The target was a Macro domain-containing protein from Myxococcales.

Target sequence: MPTTFVKGDLFEDTKDVPSPRAFAFAADCSGAMDKGIAVAFKKRWPAFAEAYRARAEAGKMQLGDVFMWRDGDVVVYALGIQHGEKKAKVSTLARALETMATRAEGDGVTRITLPRIGAGKGGIDPARVKRVLVETGVVSPVALVVFEQFVRRAPAP

Starting nanobody binder, numbered sequentially along the chain: QVQLVESGGGLVRTGGSLRLSCAASGSDSDLFYFKWYRQAPGLQREWIATILFAGRVRYASSVEGRFTGSRENEETVYLYLNNLEPEDTAVYYCEVRDIVESRNYWGQGTQVTVSS

A model of the two together, with the target as the first chain:
Amino acid sequence: MPTTFVKGDLFEDTKDVPSPRAFAFAADCSGAMDKGIAVAFKKRWPAFAEAYRARAEAGKMQLGDVFMWRDGDVVVYALGIQHGEKKAKVSTLARALETMATRAEGDGVTRITLPRIGAGKGGIDPARVKRVLVETGVVSPVALVVFEQFVRRAPAP
Amino acid sequence: QVQLVESGGGLVRTGGSLRLSCAASGSDSDLFYFKWYRQAPGLQREWIATILFAGRVRYASSVEGRFTGSRENEETVYLYLNNLEPEDTAVYYCEVRDIVESRNYWGQGTQVTVSS
């Protein structure tokens, strides 16, 4: 399935996605969700954040690992890409994406929505990130939709 | 530059088994995925398996259940050929995709011959 890159609100612009609505993000293996897009995931799904922290504290979240959480029609994948101050490797991202796509097929997921995977301090070269996402899509049975520029929609009052 | 070495071909009787291997070397990148193909004399090259980064394998329907691919590490993959039939006689090729350089490389092939 060709990977698509779009602009918009990753949470609000996915109403047309077949059930279950699946999301993924690059996560810190420590379980921390206090930086970047992880903050938005934690605010939106506090039960996911609690489950992910518990798994990380149990020592069950290593680089390249994928944690899946489901609540009703929502699925969230945490991709273990970062571990504290250690540099993220593009090979770690590639393995995590493949592992996620394999699990998603078994979970009945047909499409996964991802934010832009950051290239911040210790991050992965953005060109390599995009290439791995494209190559993963070529062989993936699950569609990857990447929100390359997150545009937050104002919440209803 | 990536260099590919295929090995493990040979002559085997119907119902026999072989293990093919493909090793890629010569690149600073370790982001490879591998495909196996075969070509019988006078026929088109046929895709038979794809081995991905984490070791997931996709098979052509013609070999599914009989052939098993596996990934030993970033640079080496195997293809186990089981329950071989004379129709499996072909040169087996490995193709590697180096996704960092966006380049494909082919091996020279290894001959598999299945006798009655």
């Amino acid at each position: 399935m060709p990977t698509t890159f779009v602009k918009g609100d990753l949470f609000e612009d996915t109403k047309d996605v077949p059930s279950p609505r699946a999301f993924a993000f690059a996560a810190d293996c420590s379980g921390a969700m206090d930086k970047g897009i992880a903050v938005a995931f934690k605010k939106r799904w506090p039960a996911f954040a609690e489950a992910y922290r518990a798994r990380a504290e149990a020592g069950k979240m290593q680089l390249g690992d994928v944690f899946m959480w489901r609540d009703g029609d929502v699925v969230v994948y945490a991709l273990g890409i970062q571990h504290g101050e250690k540099k993220a490797k593009v090979s770690t991202l590639a393995r995590a994406l493949e592992t996620m796509a394999t699990r998603a097929e078994g979970d009945g997921v047909t499409r996964i929505t991802l934010p832009r995977i950051g290239a911040g301090k210790g991050g992965i070269d953005p060109a390599r990130v995009k290439r791995v996402l494209v190559e993963t899509g070529v062989v993936s049975p699950v569609a990857l939709v990447v929100f390359e520029q997150f545009v937050r929609r104002a919440p209803a009052p | 530059q990536v260099q590919l070495v295929e090995s493990g071909g040979g002559l085997v009787r119907t119902g026999g088994s072989l293990r093919l291997s493909c090793a890629a070397s010569g690149s600073d990148s370790d982001l490879f995925y591998f495909k196996w193909y075969r070509q019988a004399p006078g026929l088109q090259r046929e895709w038979i398996a794809t081995i991905l980064f984490a070791g997931r394998v996709r098979y052509a329907s013609s070999v599914e259940g009989r052939f098993t691919g596996s990934r030993e590490n970033e640079e080496t993959v195997y293809l186990y050929l089981n329950n071989l039939e004379p129709e499996d006689t072909a040169v087996y090729y490995c193709e590697v995709r180096d996704i960092v350089e966006s380049r494909n490389y082919w091996g020279q092939g290894t001959q598999v011959t299945v006798s009655s």

All structures here were computed, and every change in binding reflects a prediction of how well a variant's interface forms, not a measurement.

The first substitution, Arg97His, replaced a CDR3 arginine of the binder that lay against the target's Glu135 and formed a salt bridge with it. The predicted association was about as strong as in the starting design, which remained the current lead. Histidine made a hydrogen bond to Glu135, while the binder's Tyr33 lost its own bond to that residue. A neutral polar partner could apparently stand in for the charged one.

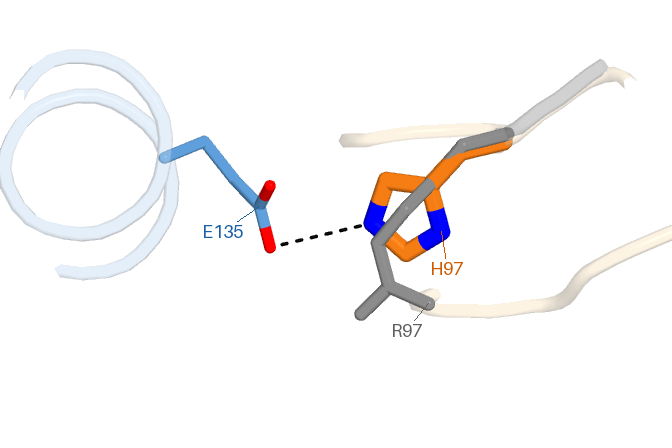
Arg97His beside the target's Glu135, with the old side chain gray, the new one orange and target residues blue. Each close-up shows one of several predicted models, with close polar atoms joined by dashes; the text counts only contacts that most of the models share.

Gly55Ser added a side chain in CDR2, where glycine hydrogen-bonded through its backbone to the target's Glu98. The variant was predicted to rank alongside the current lead and was not kept. Serine only grazed Glu98, and the binder's Tyr33 and Ser102 lost hydrogen bonds to the target, suggesting that these links were dispensable.

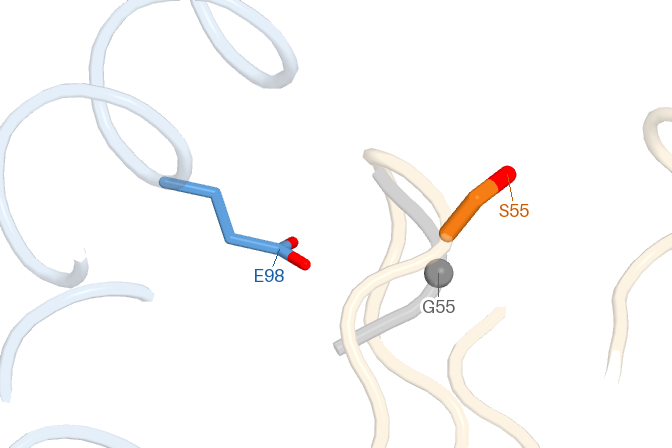
Gly55Ser with the target's Glu98.

Phe53Arg altered a CDR2 residue that rested on the target's Ala94 and made a backbone hydrogen bond to Glu98. The substitution greatly reduced predicted affinity, and no reliable pose emerged. A flexible, charged side chain was probably a poor replacement for a ring covering the small, nonpolar alanine, particularly with the target's Arg95 nearby.

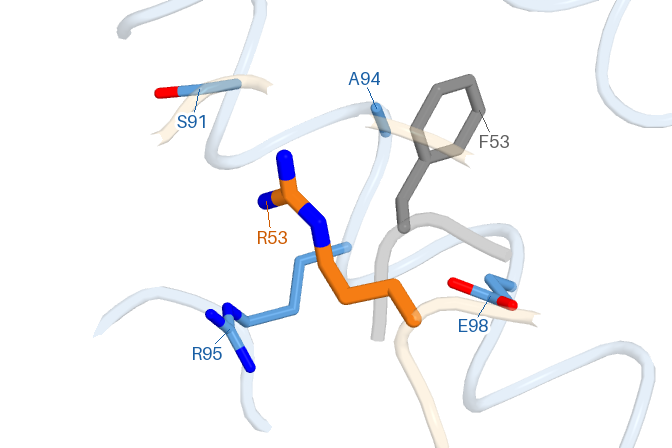
Phe53Arg with the target's Ser91, Ala94, Arg95 and Glu98.

Gly55Val placed a branched side chain on the CDR2 position whose backbone bonded to the target's Glu98. It left predicted complex formation essentially unaffected, and the current lead stood. Valine preserved the backbone hydrogen bond. Taken with the serine variant, this suggested that the position accepted small side chains without profiting from them.

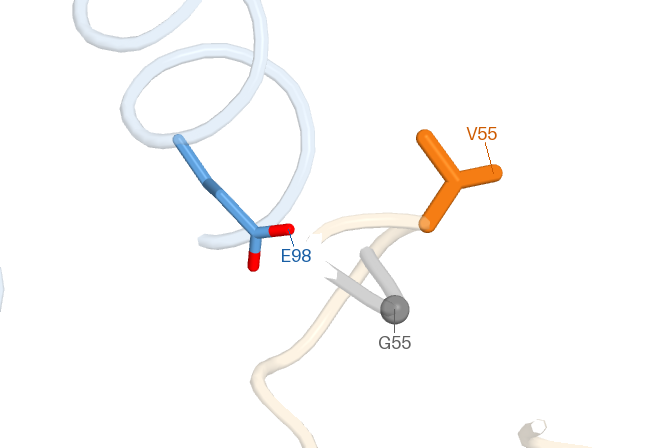
Gly55Val with the target's Glu98.

Leu52Glu introduced a charge where a CDR2 leucine lay against the target's Glu98 and Val139. The modelled association was weaker than in the current lead, and the binder could not be placed with confidence. The carboxylate would presumably have faced a like charge on Glu98 while giving up leucine's nonpolar fit against Val139.

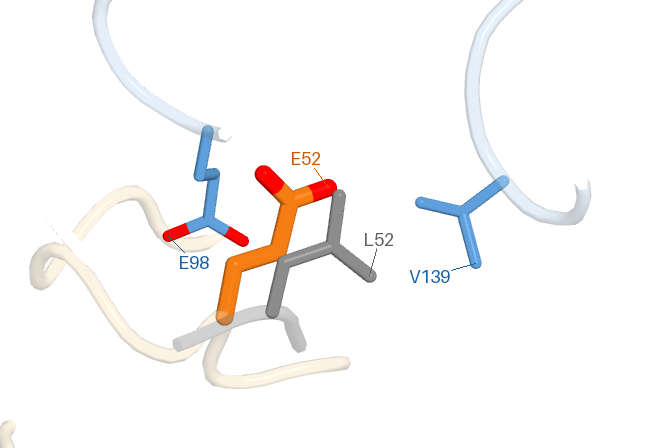
Leu52Glu with the target's Glu98 and Val139.

Val100Asp changed a CDR3 residue whose only link to the target was a backbone hydrogen bond to Arg131. The variant was predicted to bind better and became the current lead. Aspartate hydrogen-bonded to the backbone of the target's Val90 and Ser91 and to the Ser91 side chain, while its own backbone bonded to Arg128. These first residues of a target helix probably suited a short carboxylate, since helix amino termini offer unpaired NH groups. The binder's Asp30 also gained contacts with the target's Lys89 and Ser91, although Tyr33 lost its bond to Glu135.

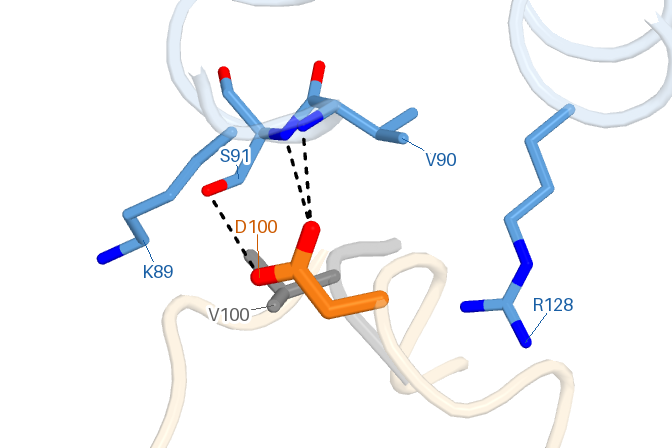
Val100Asp with the target's Lys89, Val90, Ser91 and Arg128, the old binder laid onto the new pose.

Tyr33Trp enlarged a CDR1 residue that, in the current lead, hydrogen-bonded to the target's Glu98 and touched Val139. Predicted affinity fell sharply. Tryptophan lay against Glu135 and Val139 but made no bond to Glu98. The missing hydroxyl may have contributed, and the wider ring system may have fitted poorly between the two target helices.

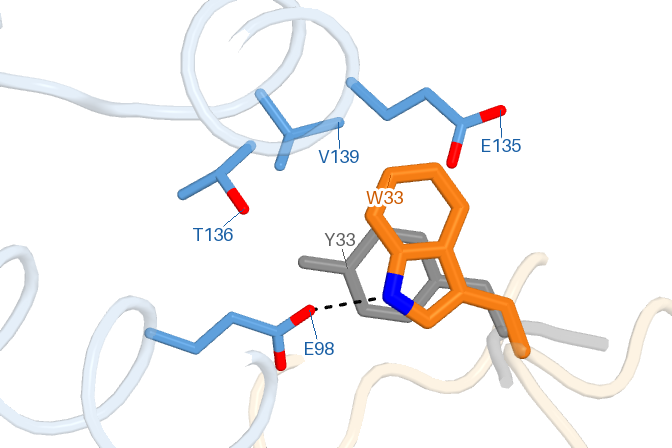
Tyr33Trp with the target's Glu98, Glu135, Thr136 and Val139.

Arg97Asn shortened the CDR3 side chain that paired with the target's Glu135 and lay close to the similarly charged Arg131. In the prediction, it strongly disfavored complex formation. Asparagine kept no consistent contact with the target, and the binder's Phe32 came away from Ala94 and Glu135. Since histidine had been tolerated in the starting design, the likely requirement was a polar group able to reach Glu135, whether charged or not.

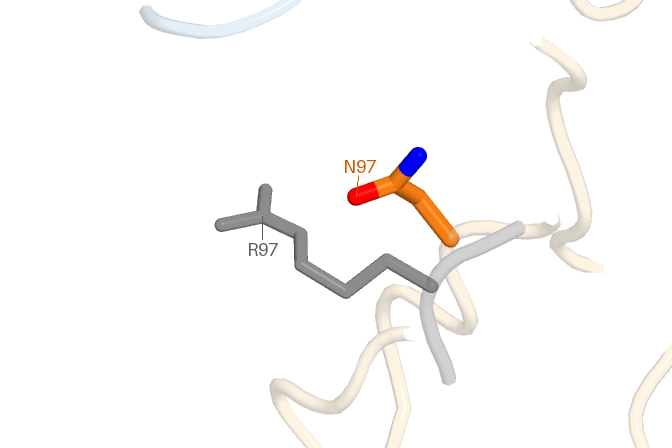
Arg97Asn, with the old binder laid onto the new pose and no target residue close enough to be drawn.

Leu52Ile moved the branch point of the CDR2 side chain that contacted the target's Glu98 and Val139. The predicted association was far weaker than in the current lead, with no dependable pose. Because both this isomer and glutamate fared poorly, the site appeared to need leucine's particular shape as well as its nonpolar character.

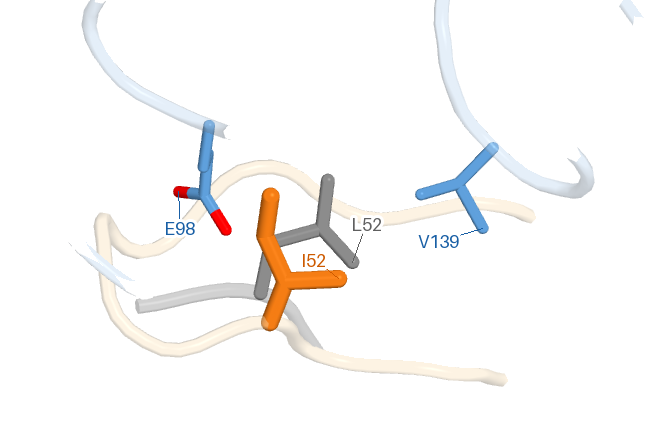
Leu52Ile laid onto the earlier design's pose, with the target's Glu98 and Val139.

Ser102Gly removed a CDR3 side chain that only brushed the target's Arg128 and Arg131. The variant was expected to bind about as well as the current lead and was set aside. Glycine remained marginally in touch with Arg131. Elsewhere the binder gained a salt bridge from Lys35 to the target's Glu135 and lost one from Asp30 to Lys89. The serine had apparently contributed little.

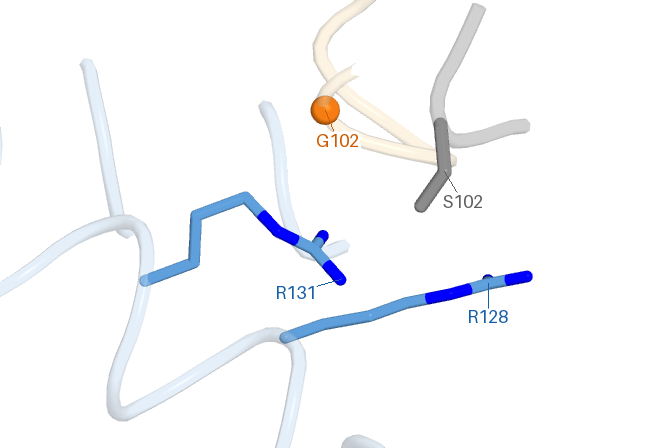
Ser102Gly with the target's Arg128 and Arg131.

Glu101Tyr replaced a CDR3 glutamate that had only slight contact with the target's Arg128. The substitution lowered predicted affinity. Tyrosine settled against the target's Arg131, but in CDR1 the binder lost the hydrogen bond from Asp30 to Ser91 and the contacts of Phe32 with Ala94 and Tyr33 with Val139. These losses, or the removal of a negative charge near two arginines, may have outweighed the new contacts.

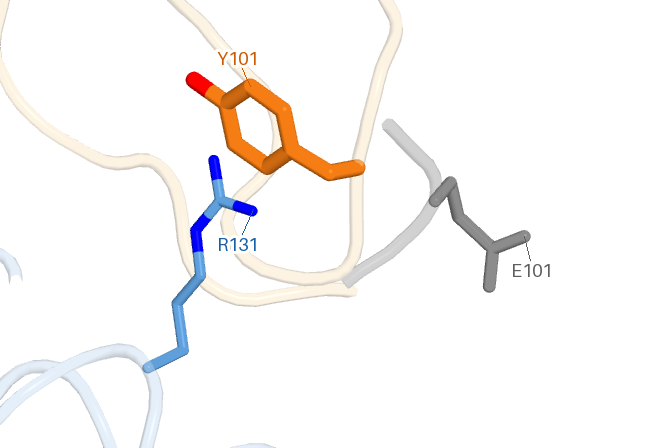
Glu101Tyr with the target's Arg131, the old binder laid onto the new pose.

Arg56Tyr exchanged the CDR2 arginine that formed a salt bridge with the target's Glu105. Modelled complex formation was heavily disfavored. Tyrosine found no lasting partner and the pose shifted, separating the binder's Phe32 from the target's Ala94 and Phe53 from Glu98. The ion pair had probably anchored this edge of the interface, and a new one between the binder's Asp100 and the target's Arg128 did not compensate.

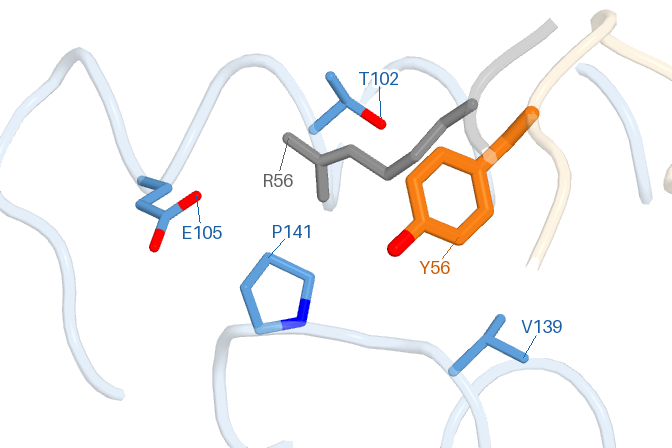
Arg56Tyr with the target's Thr102, Glu105, Val139 and Pro141.

Phe32Gln substituted an amide for the CDR1 ring that spanned the target's Ala94 and Glu135. The computed association was weaker than in the current lead. Glutamine touched Ser91 instead, and the binder's Tyr33 and Phe53 lost contacts with the target's Val139 and Glu98, respectively. The ring had likely filled the space between the helices and helped position its aromatic neighbors.

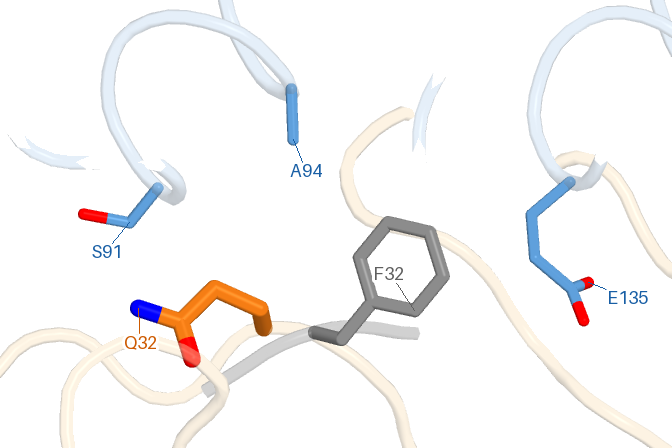
Phe32Gln with the target's Ser91, Ala94 and Glu135.

Ile99Ser altered a CDR3 residue that sat against the target's Val90 and Ser91. The variant ranked far below the current lead in predicted binding, and its placement on the target was uncertain. A small hydroxyl-bearing side chain presumably could not cover the nonpolar patch around Val90.

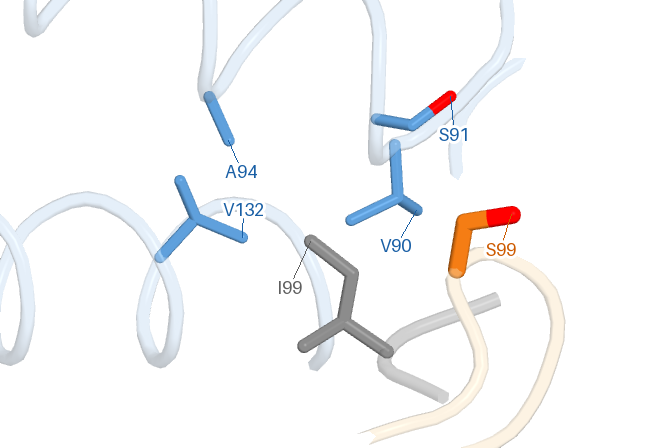
Ile99Ser with the target's Val90, Ser91, Ala94 and Val132.

Asp100Gly removed the CDR3 carboxylate that hydrogen-bonded to the target's Val90 and Ser91, at a position whose backbone also bonded to Arg128. The change reduced predicted affinity. Glycine made only a backbone hydrogen bond to Arg131, as the original valine had, and the binder's Asp30 lost its salt bridge with the target's Lys89. This supported the inference that aspartate's advantage came from its own side chain and not merely from the absence of valine.

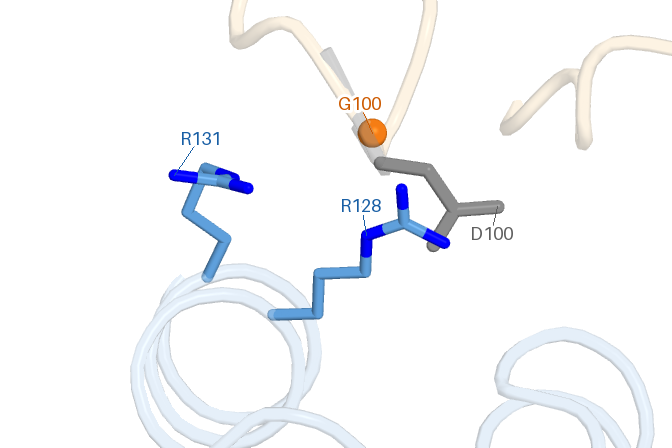
Asp100Gly with the target's Arg128 and Arg131, the old binder laid onto the new pose.

Ser102Trp put a large aromatic group at the CDR3 position where serine scarcely reached the target's Arg128 and Arg131. It was predicted to favor complex formation, and the variant became the current lead. Tryptophan lay against Arg131 and Glu135, although the salt bridge from the binder's Asp30 to the target's Lys89 was lost. An indole can stack with arginine and cover the aliphatic portions of long side chains, so it probably used surface that neither serine nor glycine could.

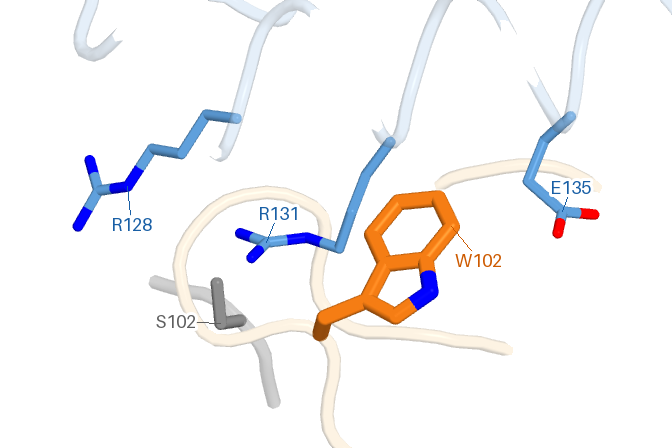
Ser102Trp with the target's Arg128, Arg131 and Glu135.

Asp30Gln lengthened and neutralized a CDR1 residue that touched and hydrogen-bonded to the target's Ser91. The predicted association was about as strong as in the current lead, which was retained. Glutamine still touched Ser91 but directed its hydrogen bond to Arg95, and the binder's Tyr33 lost its bond to the target's Glu98. One polar contact seemed to replace another, with no need for a negative charge.

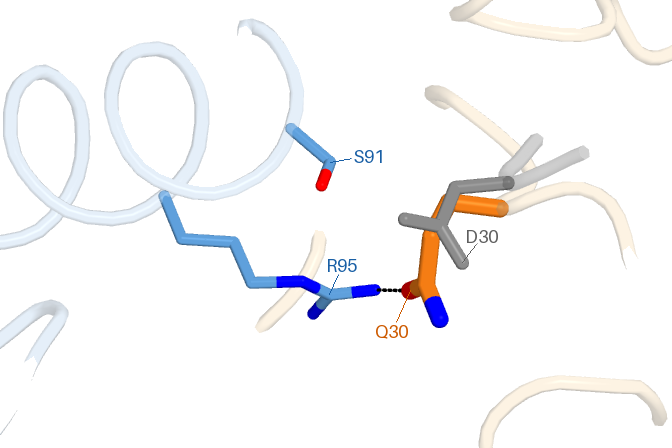
Asp30Gln with the target's Ser91 and Arg95.

Ile99Leu reshaped the CDR3 side chain that now contacted the target's Val90, Ser91 and Val132. The variant was predicted to outrank the current lead as a binder and replaced it. Leucine kept the contacts with Val90 and Ser91, while the binder's Trp102 left the target's Glu135 and gained Val90 and Arg128. Hydrogen bonds from the binder's Tyr33 to Glu98 and from the Asp100 backbone to Arg128 disappeared. Leucine may have preserved the nonpolar cover that serine lacked while letting the tryptophan fit more closely.

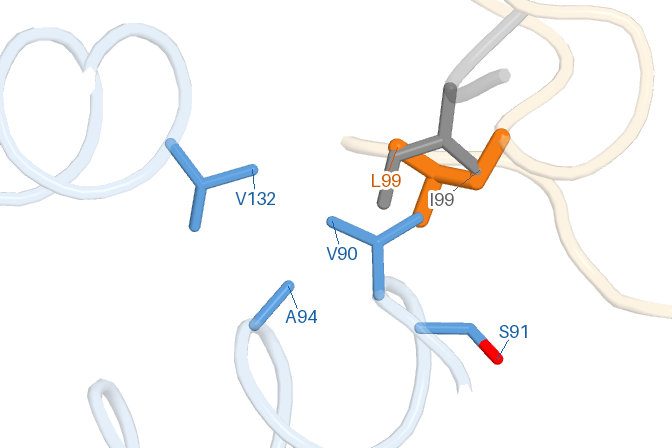
Ile99Leu with the target's Val90, Ser91, Ala94 and Val132.

The best design was therefore Ile99Leu/Val100Asp/Ser102Trp, with all its substitutions in CDR3. It had a confidently modelled interface and was predicted to bind far better than the starting nanobody.

Final sequence: QVQLVESGGGLVRTGGSLRLSCAASGSDSDLFYFKWYRQAPGLQREWIATILFAGRVRYASSVEGRFTGSRENEETVYLYLNNLEPEDTAVYYCEVRDLDEWRNYWGQGTQVTVSS

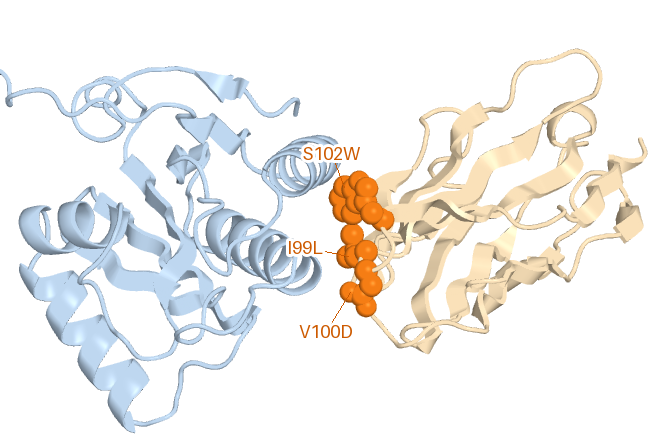
The whole final complex, with the target pale blue, the binder pale orange and the side chains that differ from the start as orange spheres.

Overall, the predictions favored a binder that covered the nonpolar surface of two target helices and paired with the charges around it. The binder's Phe32, Tyr33, Leu52 and Phe53 supplied closely fitted aromatic and aliphatic groups over the target's Ala94, Glu98, Glu135 and Val139, with the CDR2 backbone hydrogen-bonding to Glu98. Arginine at binder position 56 met the target's Glu105, and position 97 needed a polar side chain that reached Glu135.

In CDR3, the models preferred leucine at 99 against the target's Val90 and Ser91, and tryptophan at 102 across Val90, Arg128, Arg131 and Val132. Aspartate at 100 outperformed valine and glycine, although its hydrogen bonds at the helix end were not among the final model's main contacts. Binder positions 30 and 55 tolerated the alternatives tried.

The predictions argued against polar or charged replacements at binder positions 32, 52, 53 and 99, against tyrosine at 56 or 101, and against a side chain at 97 too short to engage the target. They also favored exact shape over general similarity: tryptophan did not replace tyrosine at 33, and leucine was preferred to isoleucine at both 52 and 99.